# A nanobody against a DUF2188 domain-containing protein

An arginine projects from a loop of the target, a DUF2188 domain-containing protein, into a cluster of acidic side chains on the starting nanobody. Its guanidinium group offers a positive charge, hydrogen-bond donors and a flat face for packing. All structures and binding effects described here are computed, not measured.

Target sequence: MTKRNITTVRTEDGWGNRRDNASRLSKSFDTQSEAIAAAKVTAQREKLEHRIQGRDGKIREANSYGNDPHPPKG

Starting nanobody: QVQLVESGGGLVQVGGSLRLSCVVSGSTIKDYELGWYRQAPGKRREMVADINIFLETEYAGSVKGRFTISRDNAKKTSYLQMNNVKPEDTGVYYCRLSGPGTYWGQGTQVTVSS

Here is the predicted structure of the unmutated complex.
């Protein structure tokens, strides 16, 4: 079963978190850091990759919580 | 617990400069987006400047090119450098942390006089 990784993305009115193959965001956030904090909880619990878009839409960070023996330090 | 203390406000002449600081205690700031907001009497609080954890900045159109936000995570401090101030910059300036939680300072008054 393929893990459904999570990406923090910029939206028209703010920020949200998208799971792989989902058409719908889980919640709308005013700030990127709020969205990041929410997604990190899910990614840690489910041992996912968490990718983070910057304000320009480029991926700025990718953290692996399941299979990376040296995860990024916070 | 988490406290934000703004400083550096006061009286400044039109065309002058002022630097605001916001020192955070009770938390590190590395996971937080840092913002400066302002409120003039009878108006809604508006975003002025914002800097995220990747150092990407955004500015209100009315201050772009004149104000600069920065952060020092080691000192737990946010800065707003205000240059070429105008009368419409008068108001109470609030710093904001947003991330795992949301926190506001009590505000510092900036008054631009001619």
């Amino acid at each position: 079963m393929t893990k459904r990784n999570i990406t923090t993305v910029r939206t028209e009115d703010g920020w949200g978190n998208r799971r792989d193959n989902a058409s719908r965001l889980s919640k709308s956030f005013d700030t990127q850091s709020e969205a990041i904090a929410a997604a990190k909880v899910t990614a840690q619990r489910e041992k996912l990759e968490h990718r983070i878009q910057g304000r320009d839409g480029k991926i700025r960070e990718a953290n692996s919580y399941g299979n990376d023996p040296h995860p990024p330090k916070g | 617990q988490v406290q934000l203390v703004e400083s550096g406000g006061g009286l400044v002449q039109v065309g002058g400069s002022l630097r605001l600081s916001c020192v955070v205690s009770g938390s590190t700031i590395k996971d937080y987006e840092l913002g400066w907001y302002r409120q003039a009497p009878g108006k809604r609080r508006e975003m002025v400047a914002d800097i995220n954890i990747f150092l990407e900045t955004e500015y209100a159109g009315s201050v772009k090119g004149r104000f600069t936000i920065s952060r020092d995570n080691a000192k737990k401090t946010s800065y707003l450098q205000m240059n070429n101030v105008k009368p419409e910059d008068t108001g109470v300036y609030y710093c904001r942390l947003s991330g795992p939680g949301t926190y506001w300072g009590q505000g510092t008054q900036v008054t631009v006089s001619s």

Numbering runs sequentially along each chain and follows no antibody scheme. The arginine is target Arg55, which forms salt bridges with binder Glu33 in CDR1 and Asp50 in CDR2. Nearby, binder Phe54 lies against target Gln32, Ile52, Arg60 and Glu61, while Pro100 in CDR3 rests on Ala37 of the target helix. Every mutation is made in the nanobody, and each mutant is compared with the parent sequence, the best design up to that point.

## Threonine 57 to arginine, glutamate 58 to aspartate, threonine 102 to asparagine

Predicted affinity for this triple mutant goes up. In CDR3, Asn102 hydrogen-bonds to target Glu34, which threonine only grazed, and the unchanged Arg96 gains a salt bridge to target Asp30. In CDR2, the shorter Asp58 gives up a salt bridge to target Arg10 and packing against Arg55, while position 57 stays peripheral. No single mutation can take the credit, and all three enter the parent sequence.

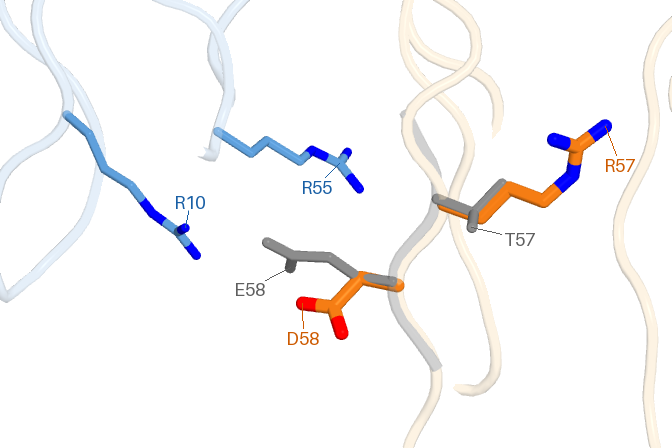
Glutamate 58 to aspartate and threonine 57 to arginine, with old side chains in gray, new ones in orange and target Arg10 and Arg55 in blue. These views use one predicted model apiece and draw its polar contacts as dashes; the text goes by what most predictions agree on, which may be fewer bonds.

## Asparagine 52 to aspartate

The prediction for aspartate at this CDR2 position is that binding is sharply down. The carboxylate gains a salt bridge to target Arg55 but loses asparagine's hydrogen bond to target Gln32. Binder Glu56 also loses its packing on target Gly54 and Arg55, along with a backbone hydrogen bond. The new ion pair seems to cost more in neighbouring contacts than it returns.

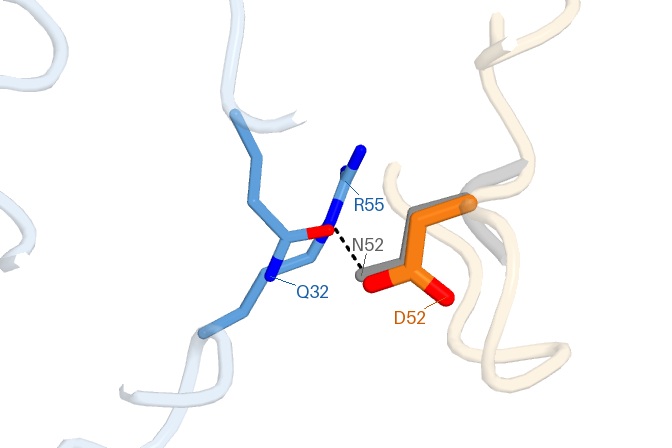
Asparagine 52 to aspartate, beside target Gln32 and Arg55.

## Glutamate 56 to glutamine

In the Gln56 mutant, recognition of the target is predicted to be far poorer. The parent's CDR2 glutamate lies along target Gly54 and Arg55, hydrogen-bonds with that loop and pairs with target Arg60. Glutamine keeps the shape without the charge, and no reliable complex emerges. The charge therefore appears valuable, even with target Asp56 close by.

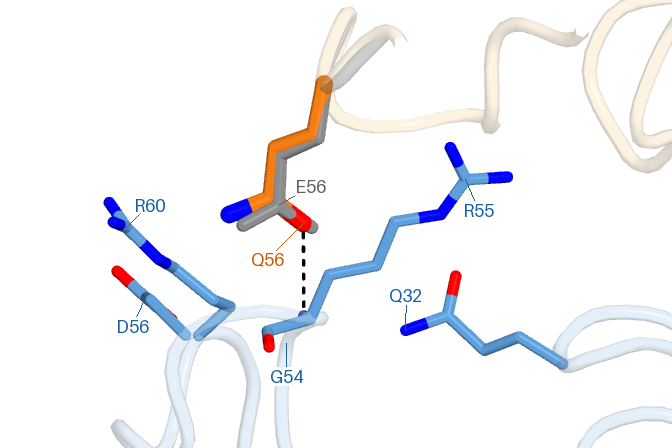
Glutamate 56 to glutamine, with target Gln32, Gly54, Arg55, Asp56 and Arg60.

## Glutamate 33 to glutamine, asparagine 52 to glutamate, asparagine 102 to histidine

Computed affinity for this mutant falls steeply. The mutations span all three CDRs, replacing side chains that form a salt bridge to target Arg55 and hydrogen bonds to target Gln32 and Glu34, respectively. The mutant cannot be placed with confidence, and the loss cannot be divided among its changes.

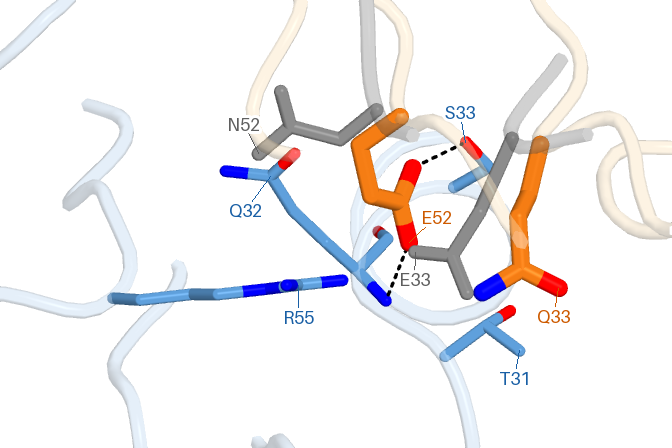
Asparagine 52 to glutamate and glutamate 33 to glutamine, with target Thr31, Gln32, Ser33 and Arg55.

## Isoleucine 53 to methionine

For methionine at this CDR2 position, modelled binding is down. Isoleucine only brushes Gln32, Ser33 and Ile36 of the target helix, whereas the longer methionine packs against Ile36. That added contact does not explain the decline. The branched isoleucine may help hold its own loop in shape.

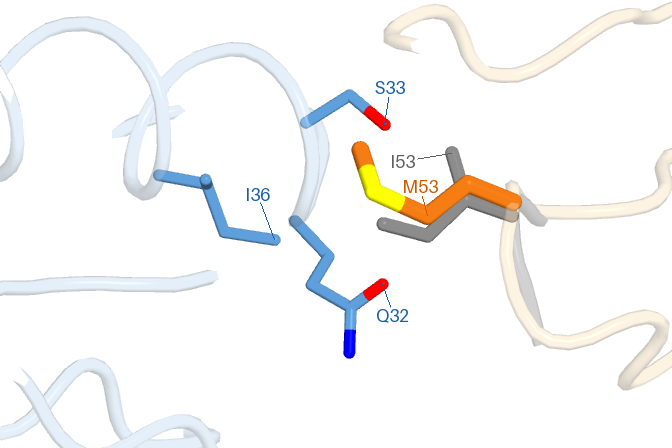
Isoleucine 53 to methionine, near target Gln32, Ser33 and Ile36.

## Aspartate 50 to glutamine

In the Gln50 mutant, predicted recognition is essentially intact. The neutral amide barely reaches target Thr31 and Arg55. That arginine loses its salt bridges to binder positions 50 and 33, its packing with Asn52 and a backbone hydrogen bond from Glu56. In apparent compensation, binder Glu33 hydrogen-bonds to the backbone of target Gln32, while target Glu34 pairs with binder Arg96 and packs against Ser98. With no net gain, the parent sequence keeps Asp50.

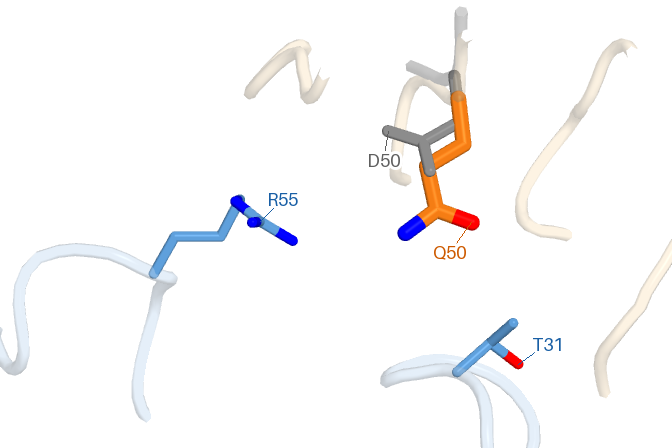
Aspartate 50 to glutamine, with target Thr31 and Arg55.

## Isoleucine 51 to aspartate, asparagine 52 to glutamate, arginine 57 to aspartate

Predicted affinity for this CDR2 mutant drops greatly. Binder Ile51 and Arg57 only skim target Arg55 in the parent, while Asn52 hydrogen-bonds to target Gln32. With acids at all three positions, no dependable binding mode is found. Repulsion within an already acidic loop is one plausible cause.

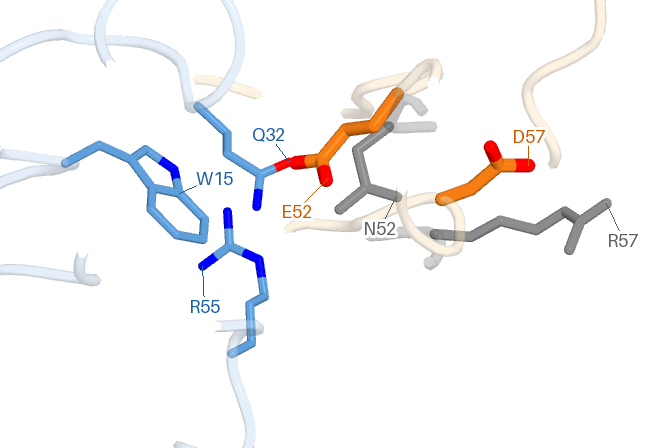
Asparagine 52 to glutamate and arginine 57 to aspartate, with target Trp15, Gln32 and Arg55.

## Aspartate 50 to asparagine, arginine 57 to serine, glycine 99 to leucine

The computed verdict on this combination is that binding is far down. It removes the charge that pairs Asp50 with target Arg55, shortens the peripheral Arg57 and adds bulk where CDR3 passes target Ser33, Glu34 and Ala37. Leucine may crowd the helix, but the mutant's placement is uncertain and that mutation is not isolated.

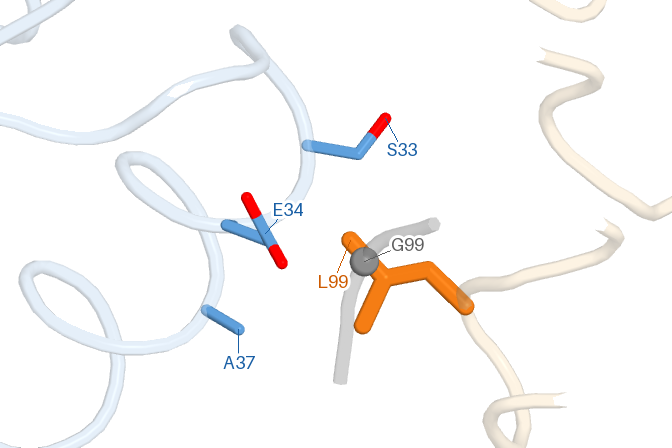
Glycine 99 to leucine, beside target Ser33, Glu34 and Ala37.

## Serine 98 to alanine

With alanine at this CDR3 position, recognition is expected to be poorer. Serine both packs against target Thr31 and hydrogen-bonds to it. Alanine keeps the packing and adds contact with target Glu34, but has no hydroxyl, which suggests that the hydrogen bond is worth more than the extra contact.

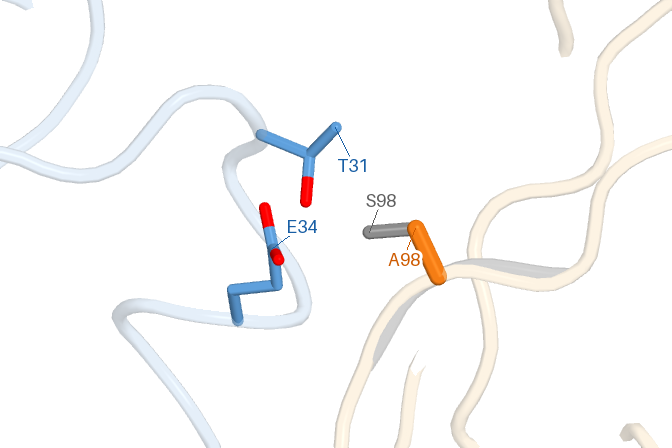
Serine 98 to alanine, with target Thr31 and Glu34.

## Aspartate 50 to glutamine, glutamate 56 to tryptophan, serine 98 to arginine

Modelled affinity for this mutant goes down sharply. The acids that pair with target Arg55 and Arg60 are gone, as is the hydroxyl that bonds to target Thr31, and no credible complex forms. Since Gln50 alone is tolerated, suspicion falls on the large residues at 56 and 98.

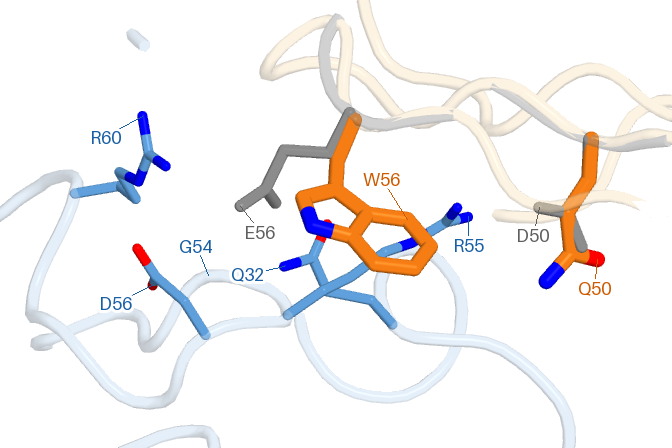
Glutamate 56 to tryptophan and aspartate 50 to glutamine, laid onto the parent's pose near target Gln32, Gly54, Arg55, Asp56 and Arg60.

## Asparagine 52 to glutamate

For Glu52 on its own, the prediction is that binding is markedly down. A longer, charged side chain replaces the amide that bonds to target Gln32 and rests on Arg55, leaving the new contacts undefined. Taken with the aspartate result, this suggests that the position suits an acid poorly, despite the nearby arginine.

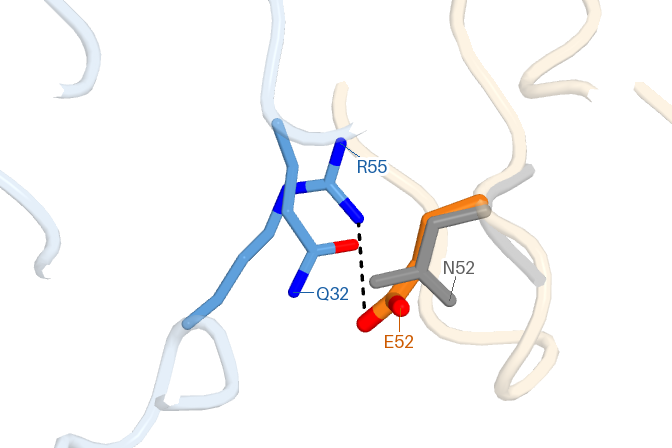
Asparagine 52 to glutamate, beside target Gln32 and Arg55.

## Tyrosine 32 to arginine, asparagine 52 to arginine, arginine 96 to lysine

In this mutant, computed recognition is much poorer. In the parent, Tyr32 grazes target Ser33, Asn52 bonds to target Gln32, and Arg96 pairs with target Asp30. A bulky cation at 52 could crowd and repel target Arg55, but with three changes and no trustworthy geometry, the cause stays open.

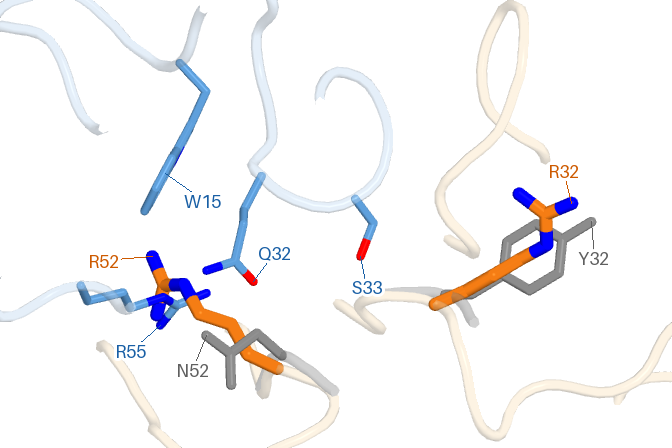
Asparagine 52 to arginine and tyrosine 32 to arginine, laid onto the parent's pose with target Trp15, Gln32, Ser33 and Arg55.

## Aspartate 31 to glycine

Predicted affinity for the Gly31 mutant falls a long way. The binder's aspartate makes only glancing contact with target Ser33, so contacts do not explain why the complex becomes ill-defined. Glycine's flexibility may loosen CDR1, which also carries Glu33.

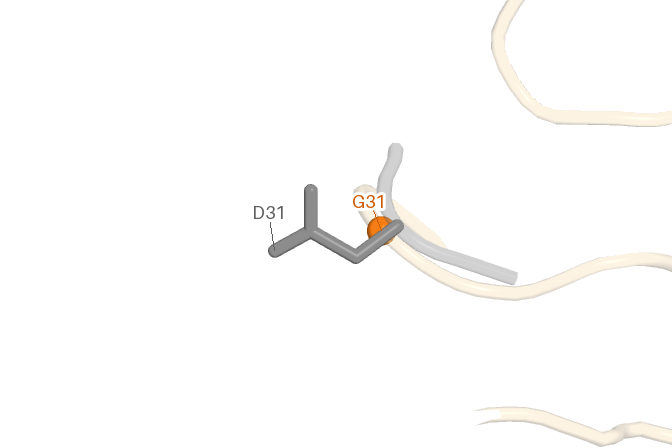
Aspartate 31 to glycine, with no target residue near enough to be drawn.

## Isoleucine 53 to aspartate

With aspartate at 53, expected binding is steeply down. A charge replaces the hydrocarbon at the edge of target Gln32, Ser33 and Ile36, and the nanobody finds no convincing placement. Stripping water from a carboxylate beside the nonpolar Ile36 may explain why this mutant fares worse than the methionine one.

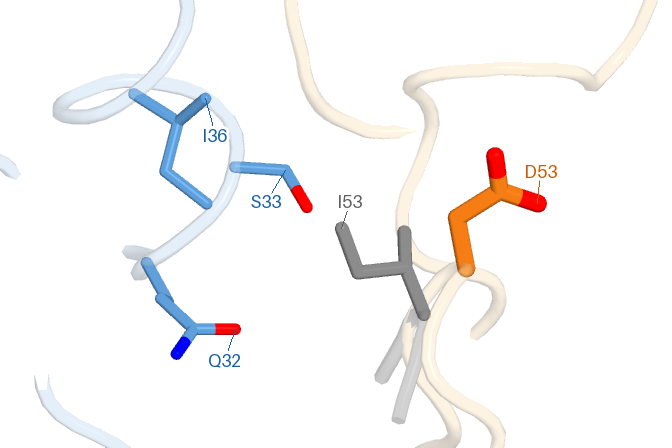
Isoleucine 53 to aspartate, near target Gln32, Ser33 and Ile36.

## Serine 98 to tyrosine

In the Tyr98 mutant, modelled recognition is far poorer, and the bound arrangement is uncertain. Tyrosine keeps a hydroxyl but carries it beyond a large ring, probably too far out to reproduce serine's hydrogen bond to target Thr31.

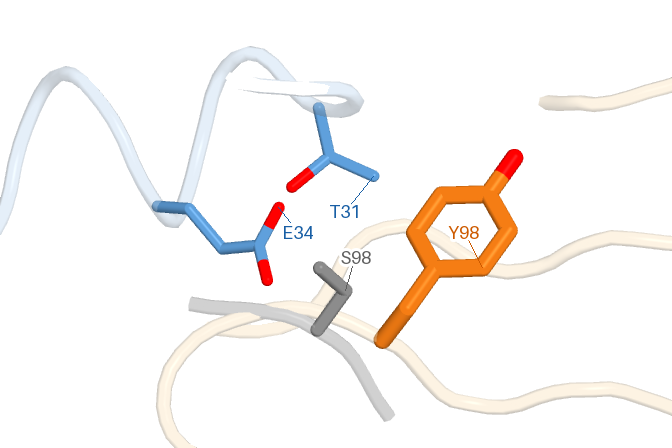
Serine 98 to tyrosine, with target Thr31 and Glu34.

## Glutamate 56 to leucine

Computed affinity for the Leu56 mutant drops heavily, with no reliable structure for the complex. Leucine could in principle pack along target Gly54 and Arg55, but it cannot form glutamate's salt bridge to target Arg60. As with glutamine, the missing charge is the likely problem.

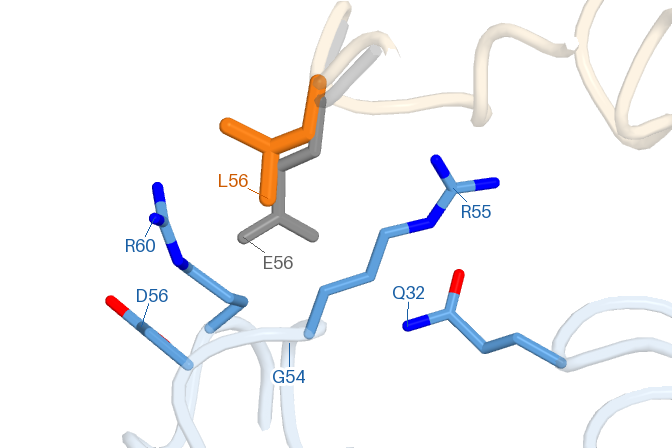
Glutamate 56 to leucine, laid onto the parent's pose with target Gln32, Gly54, Arg55, Asp56 and Arg60.

## Serine 98 to lysine

The prediction for Lys98 is that binding is far down. Lysine might seem a match for nearby target Glu34, yet no well-defined contacts replace serine's hold on target Thr31. Together with the tyrosine result, this points to limited room.

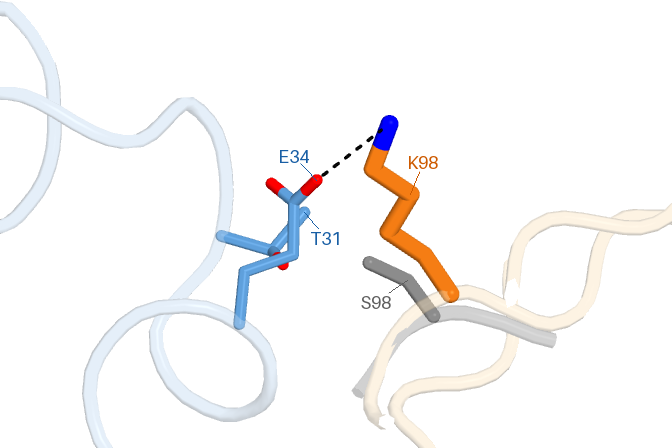
Serine 98 to lysine, with target Thr31 and Glu34.

## Asparagine 52 to serine

In the Ser52 mutant, recognition of the target is predicted to be better. Serine gives up asparagine's hydrogen bond to target Gln32 and its packing on Arg55, touching both only lightly, so its own contacts do not explain the gain. A small, neutral residue may let that arginine settle among the binder's acids. The mutation is kept.

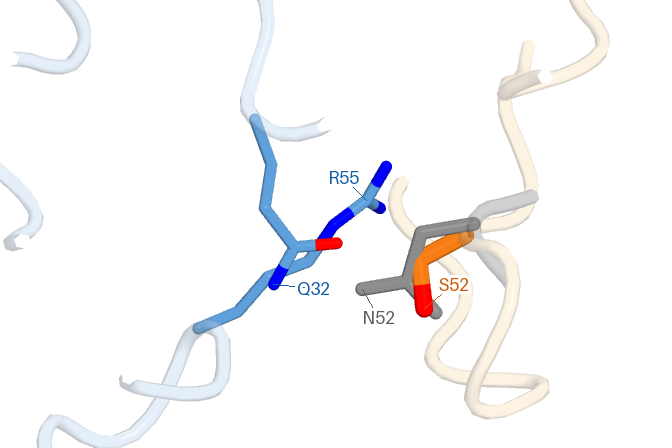
Asparagine 52 to serine, beside target Gln32 and Arg55.

## The resulting design and what the target favors

The best design carries Ser52, Arg57, Asp58 and Asn102. It is predicted to bind better than the starting nanobody, and its modelled interface is moderately confident.

Final sequence: QVQLVESGGGLVQVGGSLRLSCVVSGSTIKDYELGWYRQAPGKRREMVADISIFLERDYAGSVKGRFTISRDNAKKTSYLQMNNVKPEDTGVYYCRLSGPGNYWGQGTQVTVSS

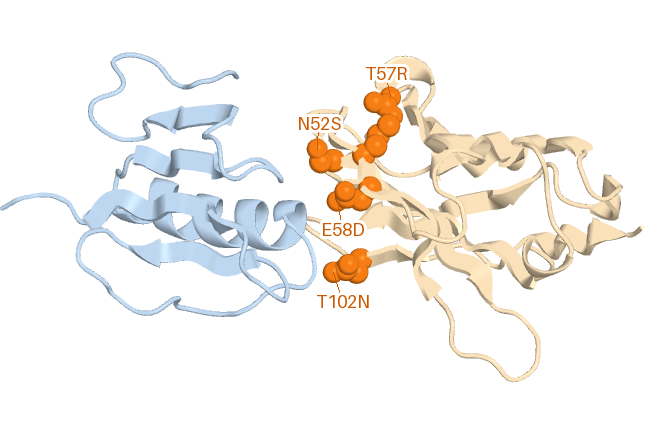
The final complex, with the target in pale blue, the binder in pale orange and side chains that differ from the start as orange spheres.

The predictions favor well-placed acids facing the target's arginines. The clearest case is binder Glu56, which pairs with target Arg60 and lies along the Arg55 loop. Binder Glu33, Asp50 and Asp58 form salt bridges with target Arg55 in the final complex, where Asp58 also pairs with target Arg10, although position 50 tolerates glutamine. Binder Phe54 supplies aromatic packing, but no mutant tests it.

In CDR3, the predictions favor a small hydrogen-bonding side chain, Ser98, against target Thr31. The best design also sets Arg96 against target Asp30, Pro100 against Ala37 and Asn102 against Glu34, though their separate contributions are unknown. Among the binder's lightly contacting positions, the preferences are a small neutral residue at 52, isoleucine at 53 and aspartate over glycine at 31.

The changes to avoid, on these predictions, are an acid at 52 or 53, loss of the charge at 56 and bulk at 98. An opposite charge nearby on the target is not reason enough to add a charged side chain.